# Side-chain replacements in a minibinder for an SRPBCC protein

The target is an SRPBCC domain-containing protein from Nocardioides pantholopis.

Target sequence: MDHVRDTIDREVYVDAAPATVWQVITRPEHVRRWFGDDATFVAEPGAEGTVGWDAHGEYPLRVELVEPTTRFAFRWIRRTGVDLRECSTLVEFELVPEGRGTRLRVTESGFASLPWPPEERTGHAEENAAGWQRELEELVAYVATLPAEPGSGPGSA

Starting binder: MSERERRRRLFEELYEELSEEEKEELRRVYERYGPRKAIRSLRAKGRELTEEQVDILSGRSPDDAEIAREVLEQ

Structure prediction before any mutation:
């Protein structure tokens, strides 16, 4: 019997406004700093792109939902040459204001429906679960390096 | 001591400061994702890396790549 976890659910507090966190998760130049080594996509529903790492190359993604500063979602899979409609998991981000910062929640779902043997589905879900813990730590660390309030020009503190 | 020995020692200094859990994570991330992800993960946990340690982990030269592999393989 298949014992594959279907859903990963993680959250973290980010000490930055929702608009800042939004840019960090939806702009490839930022995504390359916490999620992948390479990233190419536009944050528009239906847009296709890629994300990659040195050890594995580039993987397909498709943007599914863009609700500025509140929700961002895409389908993807760490496998090349596949049709994402048939082989993918869904990643969903939710941003909620909290104090002066943001509560960022990520879920990834659909692992149990992947067209793979059960042990491969299980390993993939477990690896991605550990991966999200790491990714969110990296996101928080990256955001801390960003200017708290970028000015419209040279400024003094 | 040779330049290669010096560079190995610099990387070992970083590695030996890691807890066993951190060592295990570094090995897994390096093998699974590669050096850039490994560097980001270490920095995210508050580790400061020198330029030479980054170069070694990145495998900037054949000697650096061999040092990284030798130290990370247990």
């Amino acid at each position: 019997m298949d014992h594959v976890r279907d859903t990963i659910d993680r959250e973290v507090y980010v000490d930055a406004a929702p608009a800042t966190v939004w840019q960090v998760i939806t702009r490839p130049e930022h995504v390359r700093r916490w999620f992948g080594d390479d990233a190419t996509f536009v944050a528009e529903p239906g847009a296709e792109g890629t994300v990659g790492w040195d050890a594995h190359g580039e993987y397909p993604l498709r943007v599914e939902l863009v609700e500025p500063t509140t929700r961002f979602a895409f389908r993807w899979i760490r496998r090349t040459g596949v049709d994402l409609r048939e082989c993918s998991t869904l990643v969903e981000f939710e941003l909620v204001p909290e104090g002066r910062g943001t509560r960022l929640r990520v879920t990834e779902s659909g692992f149990a429906s992947l067209p793979w043997p059960p042990e491969e589905r299980t390993g993939h879900a477990e690896e991605n679960a550990a991966g999200w813990q790491r990714e969110l730590e990296e996101l928080v660390a990256y955001v801390a390096t960003l200017p708290a309030e970028p000015g419209s020009g040279p400024g003094s503190a | 001591m040779s330049e290669r020995e010096r560079r190995r020692r610099l990387f070992e200094e970083l590695y030996e400061e890691l807890s066993e859990e951190e060592k295990e994570e570094l090995r897994r991330v390096y093998e699974r994702y590669g050096p850039r992800k490994a560097i980001r993960s270490l920095r995210a946990k508050g580790r400061e890396l020198t330029e030479e340690q980054v170069d070694i982990l990145s495998g900037r030269s054949p000697d650096d790549a061999e040092i990284a592999r030798e130290v990370l393989e247990q």

All structures and binding effects described here come from computed models of the complex, not from measurements.

Step 1. Binder Arg43 and Arg60 make no steady target contact. What do R43L and R60N do? Prediction: together they are expected to help. Leu43 grazes target Ala141, Asn60 grazes target Arg33, and binder Val54 now rests against target Thr145, though a salt bridge to target Glu137 is lost. Leucine may suit that small nonpolar patch, but neither replacement is tested alone. This design becomes the template, the best so far and the basis for further replacements.

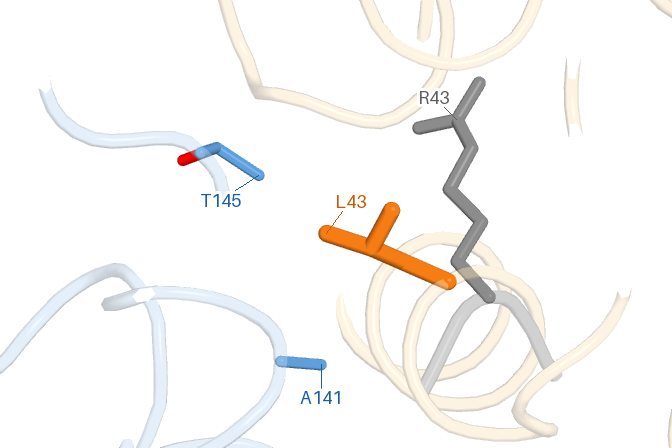
R43L near target Ala141 and Thr145, with the old side chain gray, the new one orange and target residues blue. Here and below, any dashes link polar atoms that lie close in one sampled model; only those that persist from model to model count as bonds in the text.

Step 2. Binder Tyr33 lies against target Trp53 and His56, hydrogen-bonds to Arg134, and pairs its backbone with Asp54 and Ala55. Binder Pro35 rests on that same Asp54. What follows from Y33F and P35L? Prediction: they are expected to hurt badly, leaving no reliable binding pose. Losing either the tyrosine hydroxyl or the rigid proline ring could be responsible.

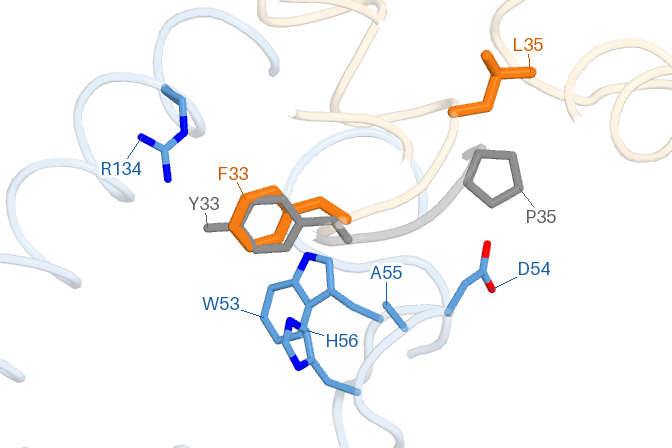
Y33F and P35L, overlaid on the template's pose, with target Trp53, Asp54, Ala55, His56 and Arg134.

Step 3. Binder Ser58 has a backbone hydrogen bond to target Arg33. How does S58D fare? Prediction: binding is expected to stay about the same, so the template stands. Asp58 only brushes Arg33, while binder Lys37 and Arg40 gain hydrogen bonds that may offset the loss.

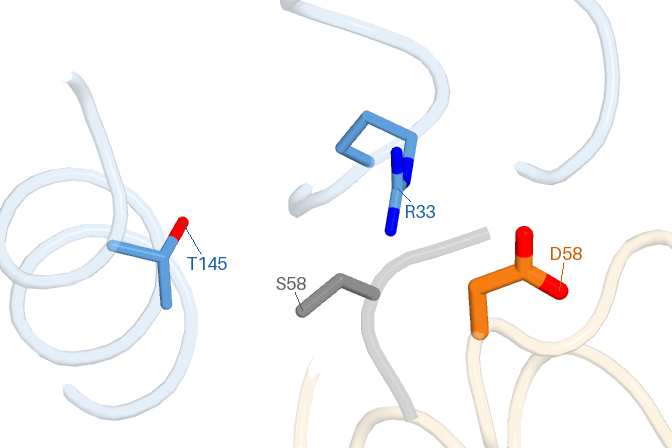
S58D with target Arg33 and Thr145.

Step 4. Binder Arg36 forms salt bridges with target Asp38 and Asp54 and hydrogen-bonds to the Asp37 backbone. Binder Lys37 lies against target Trp53 and bridges to Glu135 and Glu138. What about R36H with K37R? Prediction: the pair is expected to hurt greatly, and the binder cannot be placed with confidence. Histidine is shorter and mostly neutral, while arginine keeps lysine's charge but is bulkier, so either may fit poorly.

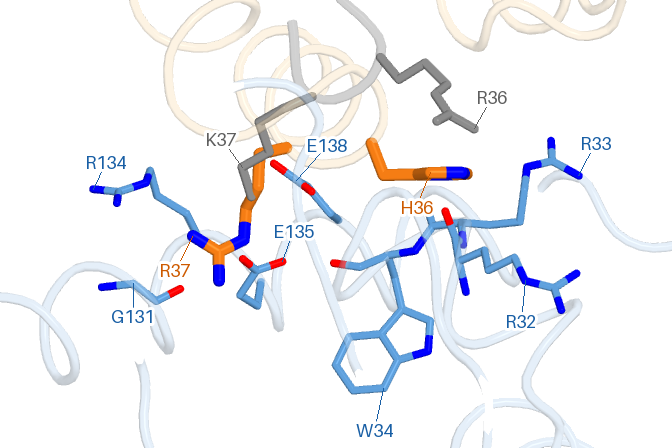
K37R and R36H, overlaid on the template's pose, near target Trp34, Arg134, Glu135 and Glu138.

Step 5. What if the same two salt-bridging binder residues undergo R36L and K37H? Prediction: this too is expected to hurt severely, with no dependable pose. The likely cause is the removal of positive charge facing a strongly acidic surface.

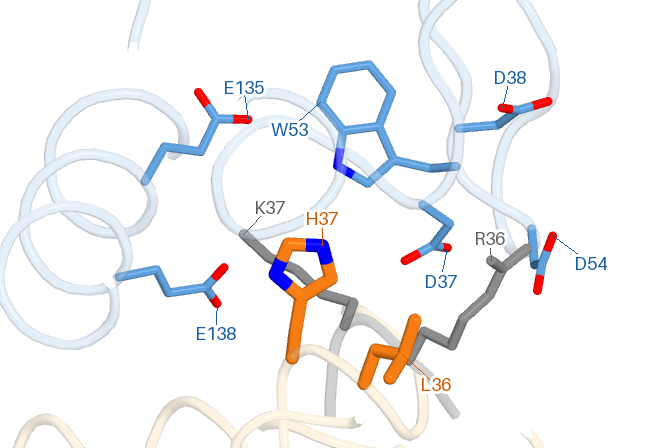
K37H and R36L with target Asp37, Asp38, Trp53, Asp54, Glu135 and Glu138.

Step 6. Binder Pro35 sits against target Asp54. What does P35K do alone? Prediction: it is expected to hurt badly, and the pose becomes uncertain. Although lysine could complement the aspartate, proline's shape probably matters more at the start of the binder's third helix, which would also fit step 2.

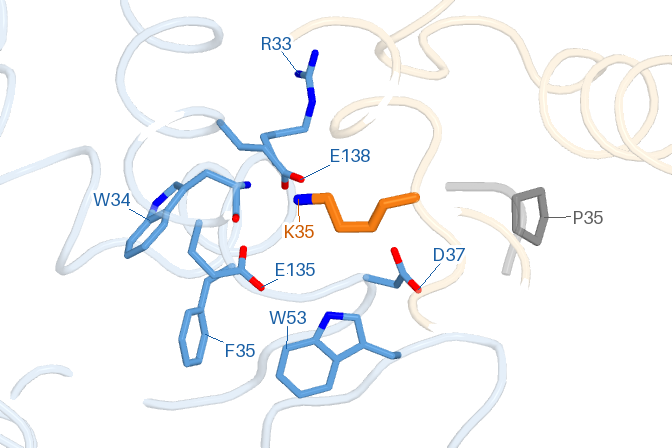
P35K, overlaid on the template's pose, with target residues including Trp34, Asp37, Trp53 and Glu138.

Step 7. Binder Arg36 reaches the target's aspartates, and binder Ser58 bonds to target Arg33. What comes of R36E and S58T? Prediction: a large loss of binding is expected, with no trustworthy pose. Glutamate would plausibly be repelled by the aspartates, though Thr58 may contribute.

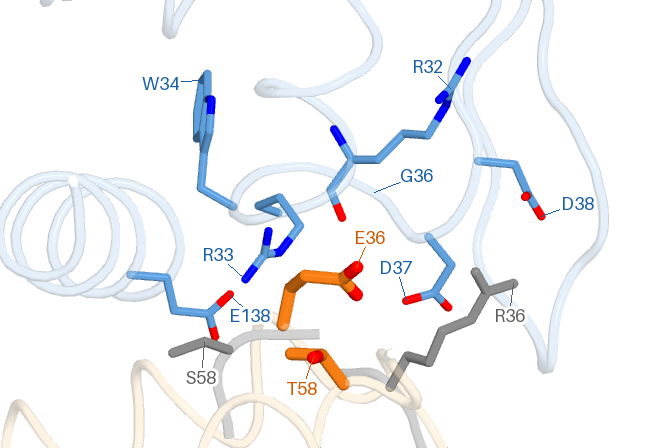
R36E and S58T, overlaid on the template's pose, with target Arg33, Asp37 and Asp38.

Step 8. Binder Ser41 lightly touches target Glu138, and binder Ala44 nestles against target Glu137 and Glu138. How do S41Y and A44R fare? Prediction: they are expected to hurt greatly, and the model finds no convincing arrangement. Two large side chains may crowd the target's helix, outweighing any attraction between arginine and the glutamates.

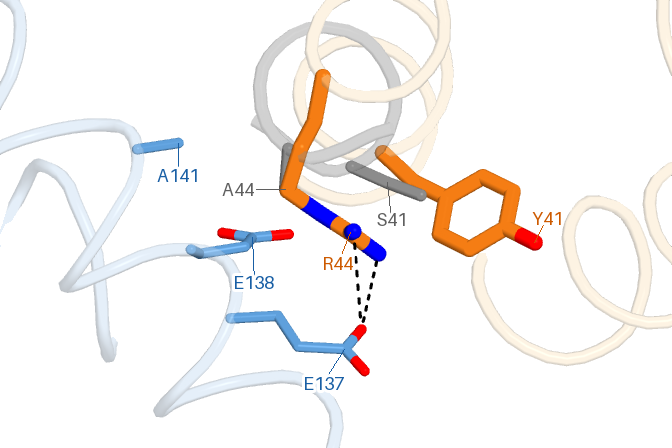
A44R and S41Y with target Glu137, Glu138 and Ala141.

Step 9. At those same binder positions facing the glutamates, what do S41K and A44L do? Prediction: again they are expected to hurt severely, leaving the pose unresolved. With charge and nonpolar bulk now in swapped positions, size looks like the shared problem.

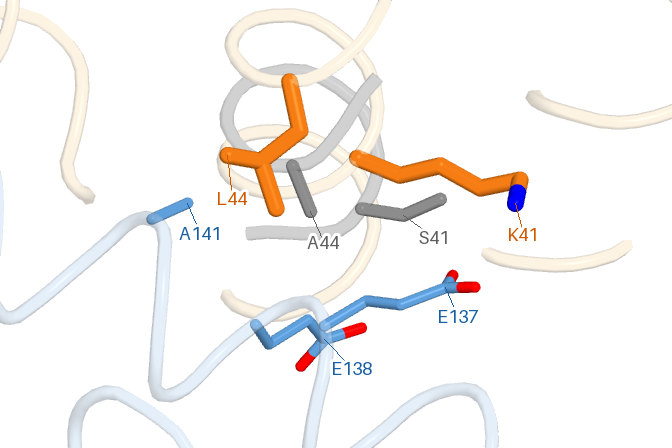
A44L and S41K, overlaid on the template's pose, with target Glu137, Glu138 and Ala141.

Step 10. Binder Arg32 has a backbone hydrogen bond to target His56 and a salt bridge to Glu127, but lies near the like-charged Arg78. What happens when R32I joins R36M, at the binder arginine that bridges target Asp38 and Asp54? Prediction: the combination is expected to hurt badly, and no pose is well supported. Methionine has reach but no charge, a plausible cause, although Ile32 cannot be cleared.

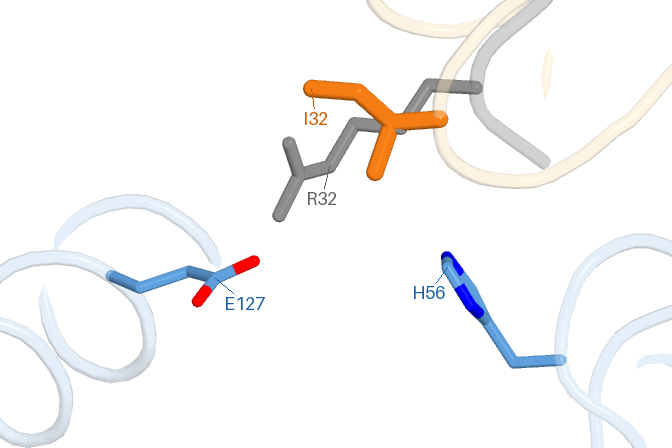
R32I with target His56 and Glu127.

Step 11. Binder Ala44 contacts target Glu137 and Glu138. What is the effect of A44M alone? Prediction: it is expected to hurt, and the binder's placement becomes doubtful. This single replacement supports the inference that position 44 has little spare room.

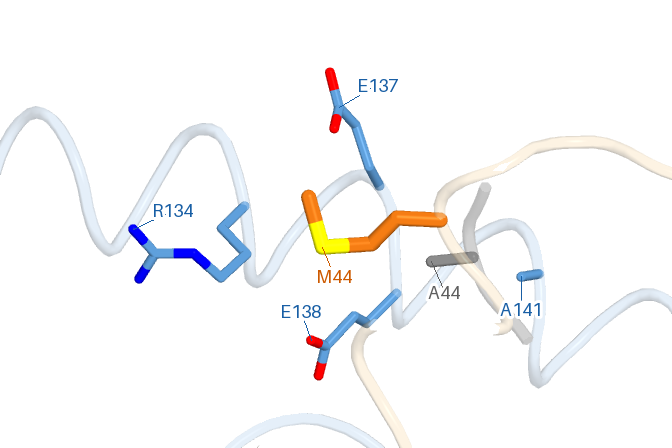
A44M with target Arg134, Glu137, Glu138 and Ala141.

Step 12. Binder Ile39, in the third helix, has no steady target contact. Does I39L matter? Prediction: it is expected to help, and this design becomes the template. Leu39 also stays clear of the target, but binder Asn60 gains a hydrogen bond to target Arg33. The effect is presumably indirect, perhaps because leucine favors a helix more than isoleucine does.

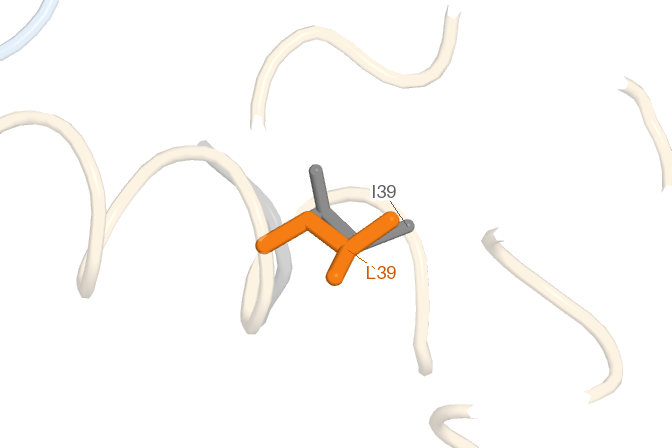
I39L, with no target residue close enough to be drawn.

Step 13. Binder Val29 has no steady contact in the template, while binder Arg32 bonds to target His56 and Glu127 and sits near Arg78. What do V29L and R32H bring? Prediction: they are expected to help greatly, and both enter the template. Leu29 leans on target Arg134. His32 keeps the backbone bond to His56, shedding both the Glu127 salt bridge and the like-charge pairing with Arg78. Binder Lys37 loses its bridge to target Glu135. Added packing and reduced repulsion may both contribute.

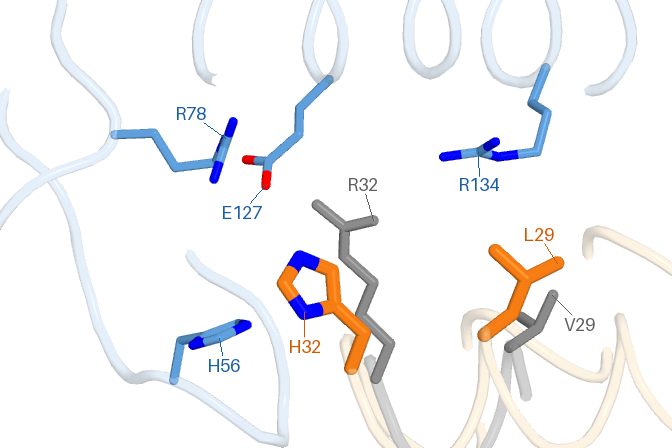
R32H and V29L with target His56, Arg78, Glu127 and Arg134.

Step 14. Binder His32 bonds through its backbone to target His56, and binder Ala44 rests on target Glu137 and Glu138. What results from H32R and A44S? Prediction: they are expected to hurt. Those contacts survive, but Arg32 again approaches target Arg78. Repulsion there, or serine's weaker preference for helices, could account for the loss.

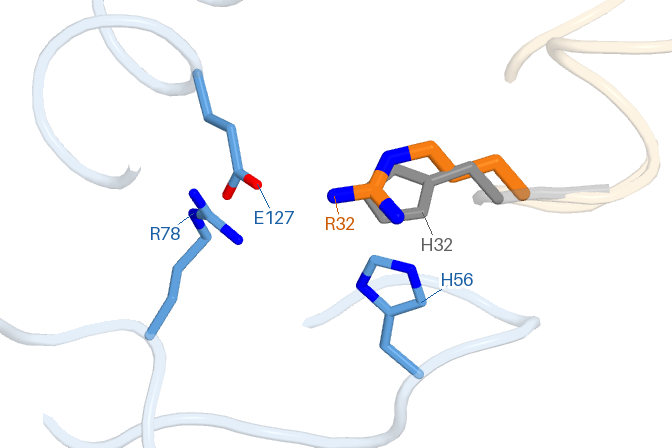
H32R with target His56, Arg78 and Glu127.

Step 15. Binder Glu51 has no steady target contact. What if E51D accompanies H32R, at the residue bonded to target His56? Prediction: the pair is expected to hurt much more than the previous one. Arg32 retains the backbone bond and Asp51 gains no contact, so the contacts do not explain the drop.

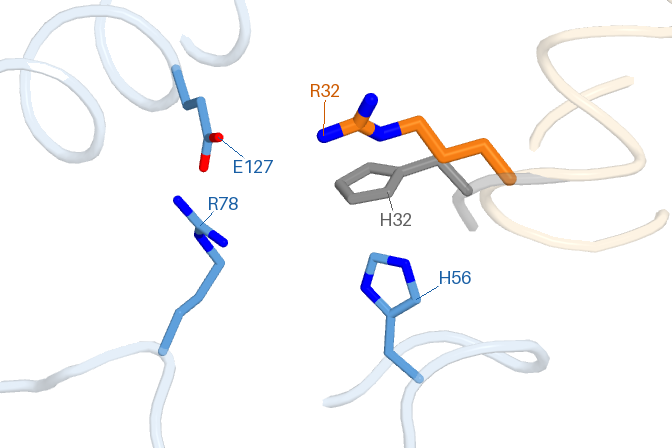
H32R shown beside target His56, Arg78 and Glu127.

Step 16. Binder Ser41 grazes target Glu138, and binder Leu43 grazes target Ala141 and Thr145. How do S41A and L43Q fare? Prediction: they are expected to hurt badly, with no credible pose. Such light contacts hardly explain this, though losing the serine hydroxyl or the nonpolar leucine may matter.

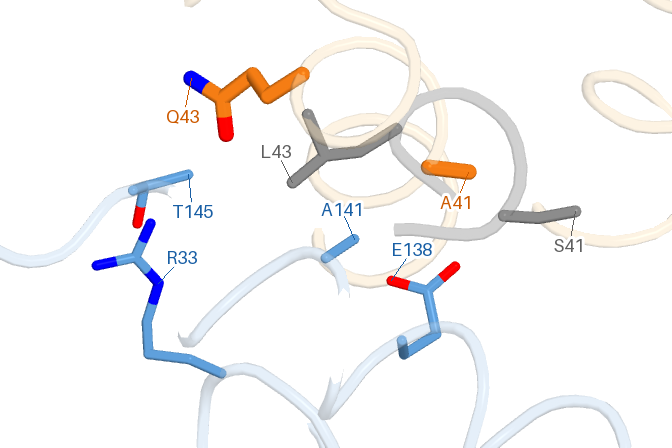
L43Q and S41A with target Arg33, Glu138, Ala141 and Thr145.

The best design is the template from step 13, carrying V29L, R32H, I39L, R43L and R60N. It has a confidently modelled interface and is predicted to bind far better than the starting binder.

Final binder: MSERERRRRLFEELYEELSEEEKEELRRLYEHYGPRKALRSLLAKGRELTEEQVDILSGNSPDDAEIAREVLEQ

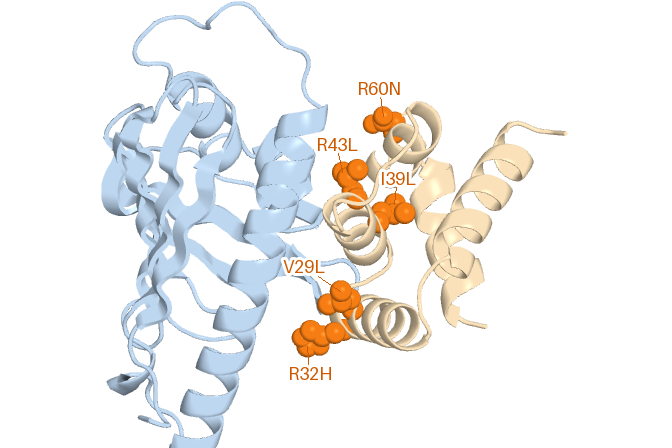
The final complex, with the target pale blue, the binder pale orange and side chains that differ from the start as orange spheres.

The predictions favor a binder that meets this target's acidic surface with well-placed positive charges: Arg36 toward target Asp38 and Asp54, Lys37 toward Glu138, and Arg40 toward Asp37 and Glu138. Every variant replacing Arg36 fares far worse, though each carries a second replacement, and Arg40 is never varied. Beside these, the models favor binder Tyr33 against target Trp53 and Arg134, with its backbone paired to Asp54 and Ala55, and binder Pro35 against Asp54.

Around this core, the favored binder has Leu29 on target Arg134, His32 bonded to target His56, and Ser58 and Asn60 bonded to target Arg33. It also has leucines at 39 and 43, with little or no direct contact, and small residues at 41 and 44. The predictions argue most directly against lysine in place of Pro35 and bulk at position 44. From paired replacements, they also caution against removing or reversing the charge at 36 and restoring arginine at 32.